Q: The target is the YkgJ family cysteine cluster protein from Thermoprotei: MRYFTWKRDYCTKCGKCCLETEMILLRSDIERIKSLGYDESFFVREIYGYKVLKNANGHCVFYNPLTKKCRIYPARPIGCRLYPIIYDEERGVTVDSYCPLANTVTKDELRRASRIIDKIVDELSRS

The starting binder is a nanobody, numbered sequentially along its chain: DVQLQASGGGSVQAGGSLRLSCVASQNSSGFYLMGWYRQVPGSQRERVALIRGGGTDYAGSVEGRFTISRDNAKNSIYLQMNNLKPEDSAVYYCRAGFFIIYWGQGTQVTVSS

Here is the predicted structure of the unmutated complex.
């Protein structure tokens, strides 16, 4: 599985998207994180029929704001792996300008992420 | 479905004030991330202000003049726009969500000299 490599070098210095997160969790994300030993009540919150990551003390429950590291980084939800690429209900797959790296997303990265995001949106619409 | 109802636009003279409101539907409560974007014809929507939890983020062009606020009991956000300038004229859109982004209908703001 290939990831957007530019995110690692910057994200360990930034962490904006982990502060007061609302990242959607797929069933597969939840199962993967539970396999690490976490109970759902620790990390899942519901909003408008979606399951999303919980915050504690102003940040994702898995994020350490002092070290700027995610303690489940290899098992991150698929949406966290794709961010800042997101889904706009009007325009489809797009880039979130809230992220400082938004301008560095290439058309090839966006195209590859689009196929993944279409599957995610399909899955969420069936629940 | 997520539904966002934006209102409060209008026409004012430069230096005036307007207050925009956006109400998320009852089935849409609980968003951490909400905000305001604006668009002039021929341009992309640009960020004006975001609010998440207790934190806010503003575009540099509006900082000090605009204030975003939230009333969780009413599932609403507001944009207080003071000292309006002609360059603030745009259609203003309410936005909610983080991974899946939802938009309200636009509300027109027109600032005349």
């Amino acid at each position: 599985m290939r990831y957007f490599t530019w995110k690692r070098d910057y994200c360990t210095k930034c962490g904006k998207c982990c502060l007061e997160t609302e990242m959607i969790l797929l069933r597969s994300d939840i199962e993967r994180i539970k396999s690490l030993g976490y109970d759902e009540s620790f990390f899942v919150r519901e909003i408008y029929g979606y399951k999303v990551l919980k915050n504690a003390n102003g940040h994702c429950v898995f994020y350490n704001p002092l070290t700027k590291k995610c303690r489940i980084y290899p098992a991150r939800p698929i949406g966290c792996r794709l961010y800042p690429i997101i889904y706009d209900e009007e325009r489809g797959v797009t880039v979130d300008s809230y992220c400082p790296l938004a301008n560095t997303v290439t058309k090839d990265e966006l195209r590859r992420a689009s196929r993944i995001i279409d599957k995610i949106v399909d899955e969420l619409s069936r629940s | 479905d997520v539904q966002l109802q934006a209102s409060g636009g209008g026409s004012v003279q430069a230096g005036g004030s307007l207050r925009l409101s956006c109400v998320a539907s009852q089935n849409s409560s609980g968003f951490y991330l909400m905000g305001w974007y604006r668009q002039v014809p021929g341009s992309q929507r640009e960020r004006v202000a975001l609010i998440r939890g207790g934190g806010t983020d503003y575009a540099g062009s509006v900082e000090g003049r605009f204030t975003i606020s939230r009333d969780n009991a009413k599932n609403s956000i507001y944009l207080q726009m003071n000292n309006l300038k002609p360059e603030d004229s745009a259609v203003y859109y309410c936005r909610a969500g983080f991974f899946i982004i939802y938009w309200g209908q636009g509300t027109q703001v027109t600032v005349s000299s």

A: All structures and binding outcomes here are computed predictions, not laboratory measurements.

Q: What does S28D + R52K do to the binder in the opening round?

A: It is predicted to bind better and becomes the running best. In CDR2, lysine keeps arginine's packing against target E20 and Y98, but trades a hydrogen bond to Y98 for one to the target's L19 backbone. CDR1 position 28 only grazes target Y48 either way. Lysine seems the likelier contributor, though neither swap is tried alone.

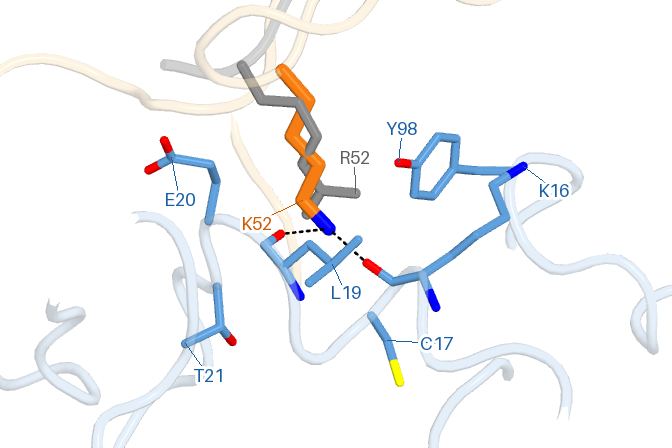
R52K near target L19, E20 and Y98, with the old side chain gray, the new one orange and target residues blue. Dashes in these pictures mark polar contacts in a single prediction; the discussion ignores those that don't recur across predictions.

Q: How does F31Y + L33E fare in CDR1?

A: It scores below the running best. The ring at 31 moves from target E22 and I47 to Y48. Position 33 stops packing against target Y98 and makes a backbone hydrogen bond to E22. Placing a negative charge beside that glutamate may be costly, but either swap could be responsible.

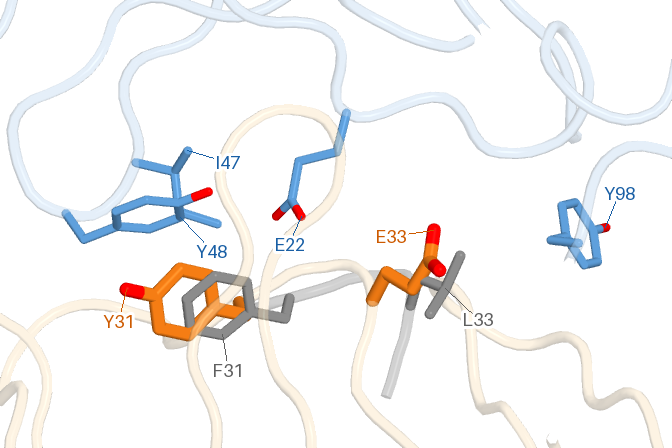
F31Y + L33E with target E22, I47, Y48 and Y98.

Q: What about Y32N, in the same loop?

A: This swap is computed to be favorable and is carried forward. Tyrosine lies against target E20, E22 and R45. Asparagine gives up the R45 contact, keeps the backbone hydrogen bond to E22, and adds hydrogen bonds to the target's E20 and T21 backbone. Binder K52 also reaches the target's C17 backbone. A short amide appears well suited to pairing with this exposed main chain.

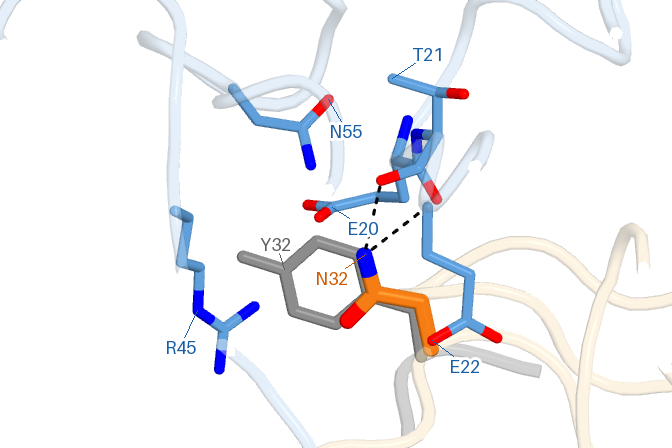
Y32N beside target E20, T21, E22 and R45.

Q: And N32Y + F99L?

A: Predicted binding is far weaker. The returning tyrosine hydrogen-bonds to target R45 but loses asparagine's bonds to the E20 and T21 backbone. In CDR3, F99 fills a hydrophobic pocket lined by target M23, I24, G79, I86, I117 and I120, and leucine no longer reaches I86, I117 or I120. The reversal undoes a known gain, and the underfilled pocket probably adds to the loss.

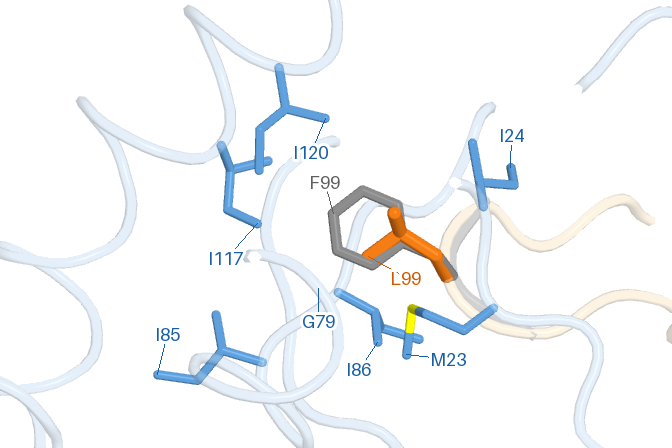
F99L among target M23, I24, G79, I86, I117 and I120.

Q: Where does S29F + N32F land?

A: It ranks worse than the running best. In CDR1, S29 only brushes target Y48, and phenylalanine there finds no lasting partner. F32 rests against target E20, E22 and R45, but its ring cannot supply asparagine's side-chain hydrogen bonds. That fits a preference for the amide, although a cost from F29 cannot be excluded.

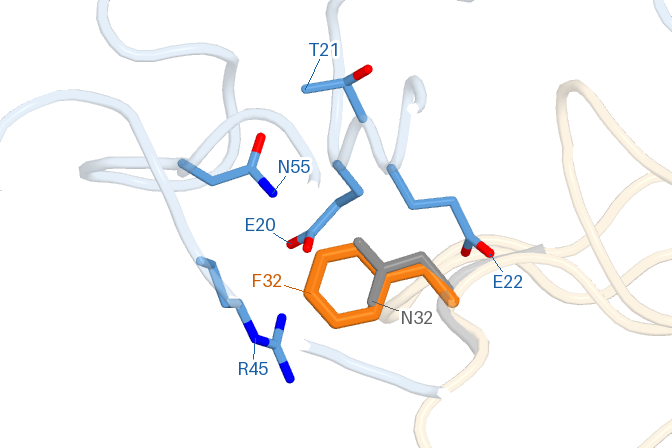
N32F with target E20, T21, E22 and R45.

Q: What happens with L50G in CDR2?

A: The design is predicted to bind much worse. Leucine packs against target Y98, while glycine has no side chain to offer. Binder D57 also loses its own contact with Y98 and its salt bridge to target K16. Leucine therefore seems to support a whole patch of the interface.

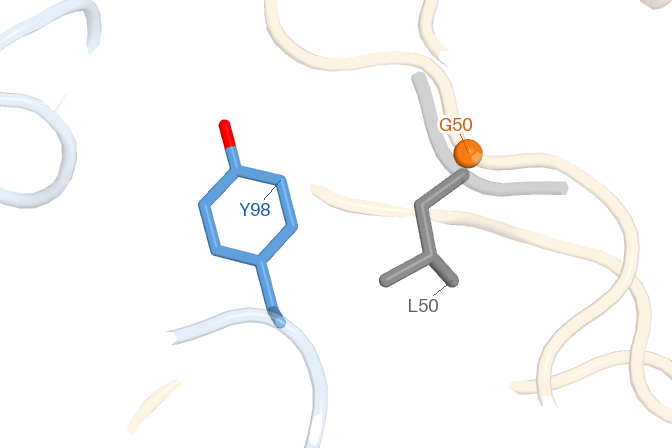
L50G next to target Y98.

Q: How does N32W + L33K compare?

A: It scores far below the running best. Tryptophan leans on target E22, R45 and N55, without asparagine's bonds to the E20 and T21 backbone. Lysine touches target T21, but loses L33's packing on Y98 and backbone bond to E22. Binder K52 also lets go of the target backbone at K16, C17 and L19. CDR1 gains contacts around target R45 to I47, which apparently do not compensate.

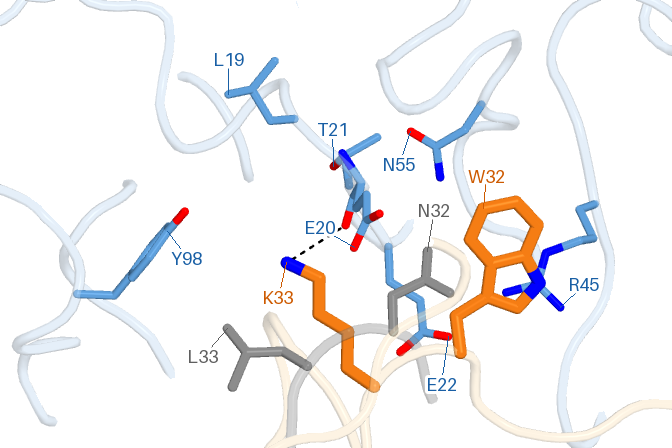
N32W + L33K with target T21, E22, R45, N55 and Y98.

Q: What does L50R do?

A: Predicted binding is weaker. Arginine still packs against target Y98 and adds a salt bridge to D96. However, binder D57 loses its bridge to target K16, and binder N32 and K52 lose bonds to the target backbone at E20 and C17, respectively. Together with the glycine result, this suggests that position 50 needs enough bulk to meet Y98 without disturbing its neighbors.

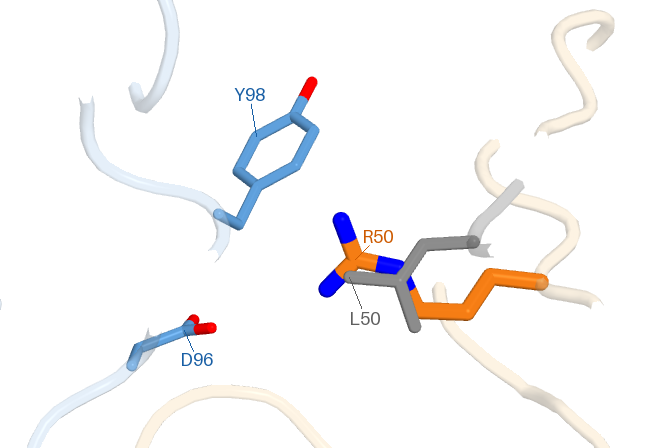
L50R with target D96 and Y98.

Q: What comes of G53L + I101V?

A: The pair is computed to be strongly unfavorable. In CDR2, leucine turns a faint contact with target E20 into packing and a backbone hydrogen bond. In CDR3, valine keeps the backbone pairing with target Y87 and E89 but loses isoleucine's packing on I86 and D88. Binder I100 also comes away from target I24 and Y87. Looser CDR3 packing is a plausible cause, though replacing the flexible glycine may matter too.

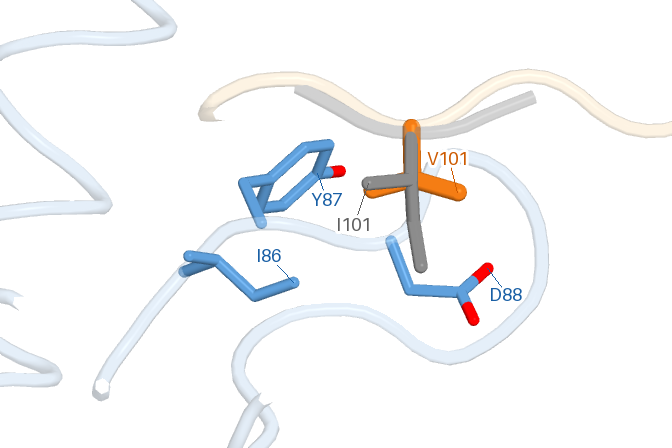
I101V alongside target I86, Y87 and D88.

Q: And F31Y + G97N?

A: That design ranks far worse. Either ring at 31 lies against target Y48. In CDR3, position 97 has only a glancing contact with target E22, extending to Y50 with asparagine, while binder I100 loses its packing on target I24. The contacts explain little of so large a drop. The loop may need glycine's small size, but F31Y also appears in an earlier unfavorable pair.

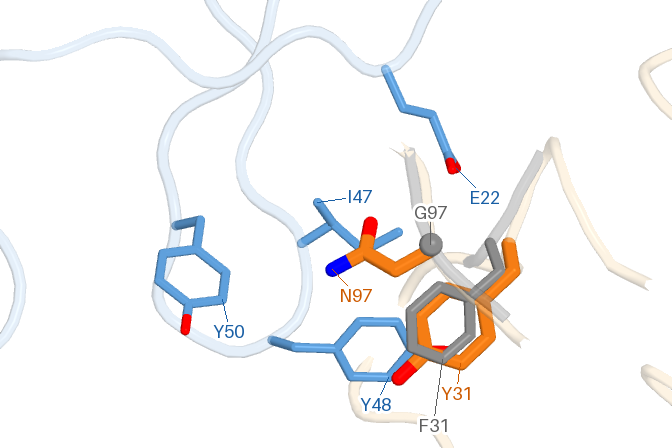
F31Y + G97N with target E22, I47, Y48 and Y50.

Q: What is the result for L33G + R95W?

A: Predicted binding is much weaker. R95, at the base of CDR3, forms a salt bridge with target D96, whereas tryptophan makes no stable contact. Glycine at 33 loses the packing on target Y98 and the backbone bond to E22. Binder K52's bonds to the target backbone disappear as well. Both swaps remove interactions, so their shares cannot be separated.

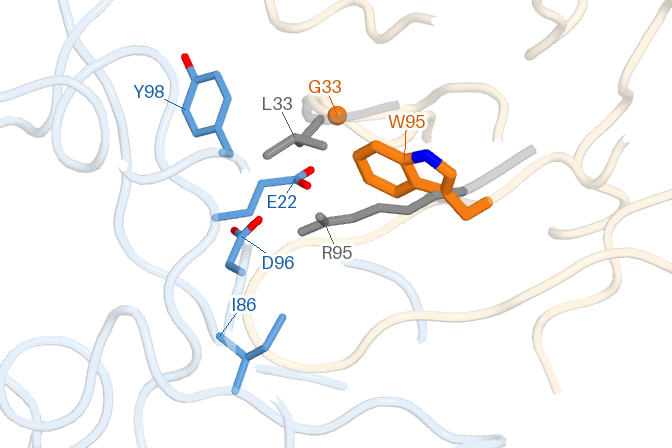
L33G + R95W with target E22, D96 and Y98.

Q: How about S29N in CDR1?

A: It ranks about level with the running best, which stays in place. Serine skims target Y48, and asparagine skims R45, E46 and I47. Binder S25 gains a backbone hydrogen bond to target Y48 without evident benefit. This position seems peripheral enough to accept either small polar residue.

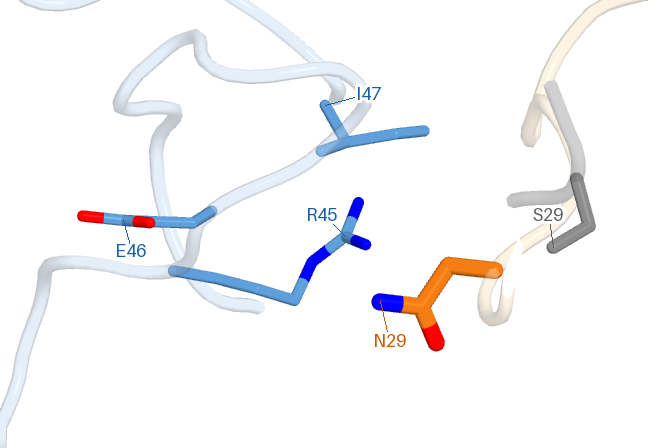
S29N near target R45, E46 and I47.

Q: What does R95Y + F99N bring in CDR3?

A: It is predicted to bind far worse. Tyrosine cannot replace the salt bridge to target D96. N99 retains the backbone pairing with target Y87 and adds a hydrogen bond to the I24 backbone, but loses contact with G79, I117 and I120. A small polar group is probably a poor filler for this greasy pocket. Binder D57 also separates from target K16 and Y98.

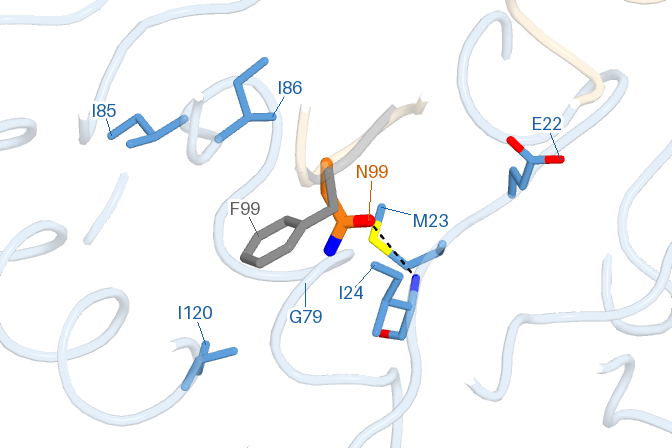
F99N among target M23, I24, G79, I86 and I120.

Q: And R95E + F98L?

A: The design scores well below the running best. Glutamate loses the bridge to target D96 and puts a like charge where arginine was. F98 spans target C17, E22, M23 and Y83, whereas leucine reaches only E22 and M23. Both the lost charge pairing and the smaller packing surface could contribute.

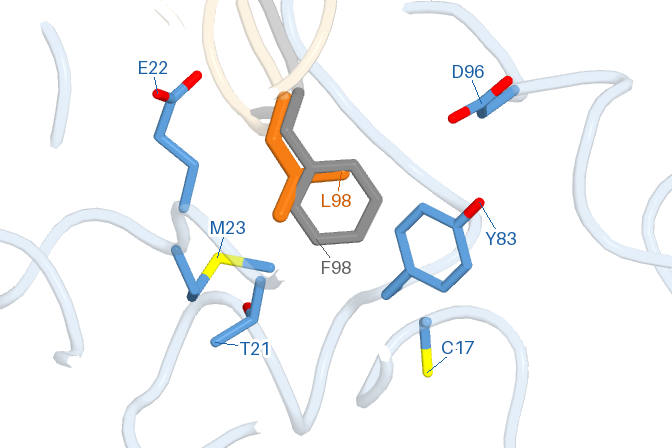
F98L with target C17, E22, M23 and Y83.

Q: What does L33V do by itself?

A: Predicted binding is essentially unchanged, and leucine is kept. Valine only grazes target E20 and E22, giving up the packing on Y98 and the backbone bond to E22. Binder K52 loses its bond to target C17. Those contacts thus look dispensable here, so their loss alone is unlikely to explain the earlier pairs involving position 33.

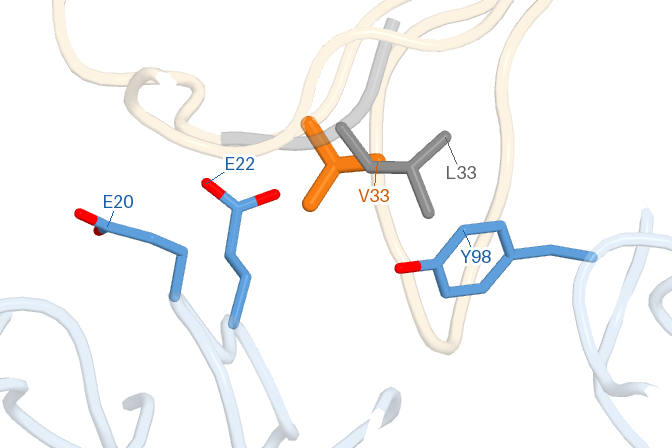
L33V near target E20, E22 and Y98.

Q: How does G30N + R95D turn out?

A: It is computed to be highly unfavorable. In CDR1, G30 lightly touches target E22 and I47, while asparagine makes a backbone hydrogen bond to target R45. Aspartate at 95 loses the bridge to target D96, and binder F99 slips off target I24. Every replacement of R95 so far accompanies a large drop, which points to the arginine, although each comes with another swap.

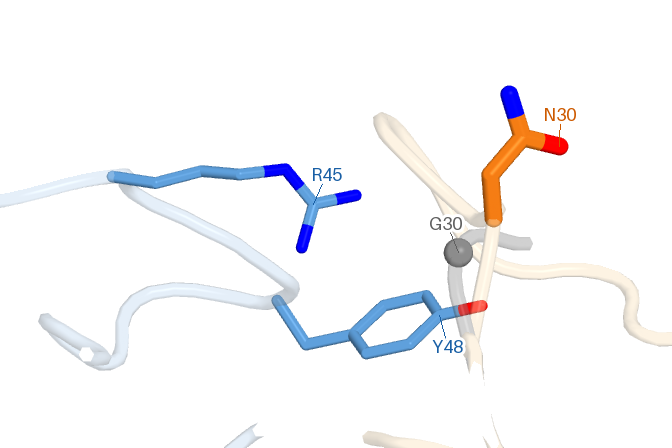
G30N beside target R45 and Y48.

Q: What about G55N in CDR2?

A: It scores above the running best and replaces it. Glycine has no persistent contact with the target, and asparagine only just reaches target L19 and E20. Such light contact does not explain the gain, though an effect on the loop's shape is possible.

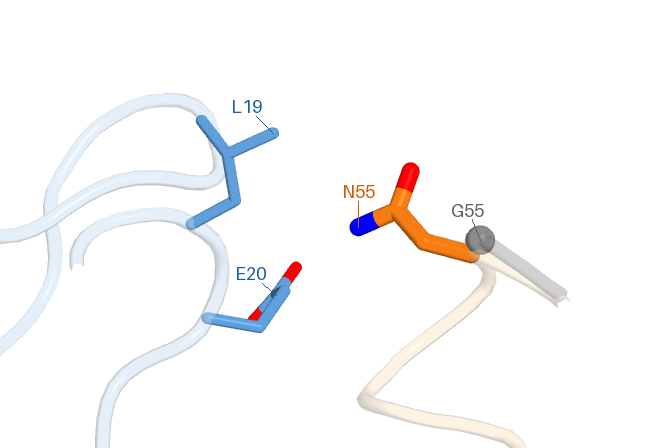
G55N near target L19 and E20.

Q: Which design is best overall?

A: The one carrying S28D + Y32N + R52K + G55N, which is predicted to bind far better than the start, with a confidently modelled interface: DVQLQASGGGSVQAGGSLRLSCVASQNDSGFNLMGWYRQVPGSQRERVALIKGGNTDYAGSVEGRFTISRDNAKNSIYLQMNNLKPEDSAVYYCRAGFFIIYWGQGTQVTVSS

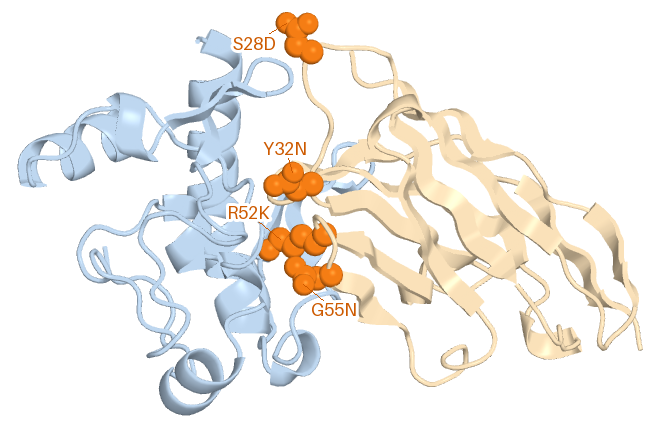
The whole final complex, target pale blue and binder pale orange, with side chains that differ from the start as orange spheres.

Q: What does this target want from a binder?

A: The predictions favor a hydrophobic CDR3 core: F99 in the pocket reaching target I117 and I120, F98 against target M23 and Y83, and I100 and I101 packed beside backbone pairing with target Y87 and E89. They also favor a positive charge at binder 95, facing target D96. The evidence for F98, F99, I101 and R95 comes from paired swaps, so their individual weights are uncertain.

Along the target backbone from K16 to E22, the predictions favor hydrogen-bond donors, namely binder N32 and K52, with asparagine at 55 nearby. Leucine at binder 50 suits target Y98 and seems to help binder D57 reach target K16. In the binder's framework, R45 pairs with target E90 and W103 bonds to target D88, though neither is varied. Binder 29 tolerates asparagine, and 33 tolerates valine.

The predictions argue against aromatic rings at binder 32, glycine or arginine at 50, smaller side chains in the CDR3 core, and neutral or acidic residues at 95. A new contact appears to be worth little when it unsettles the ones already there.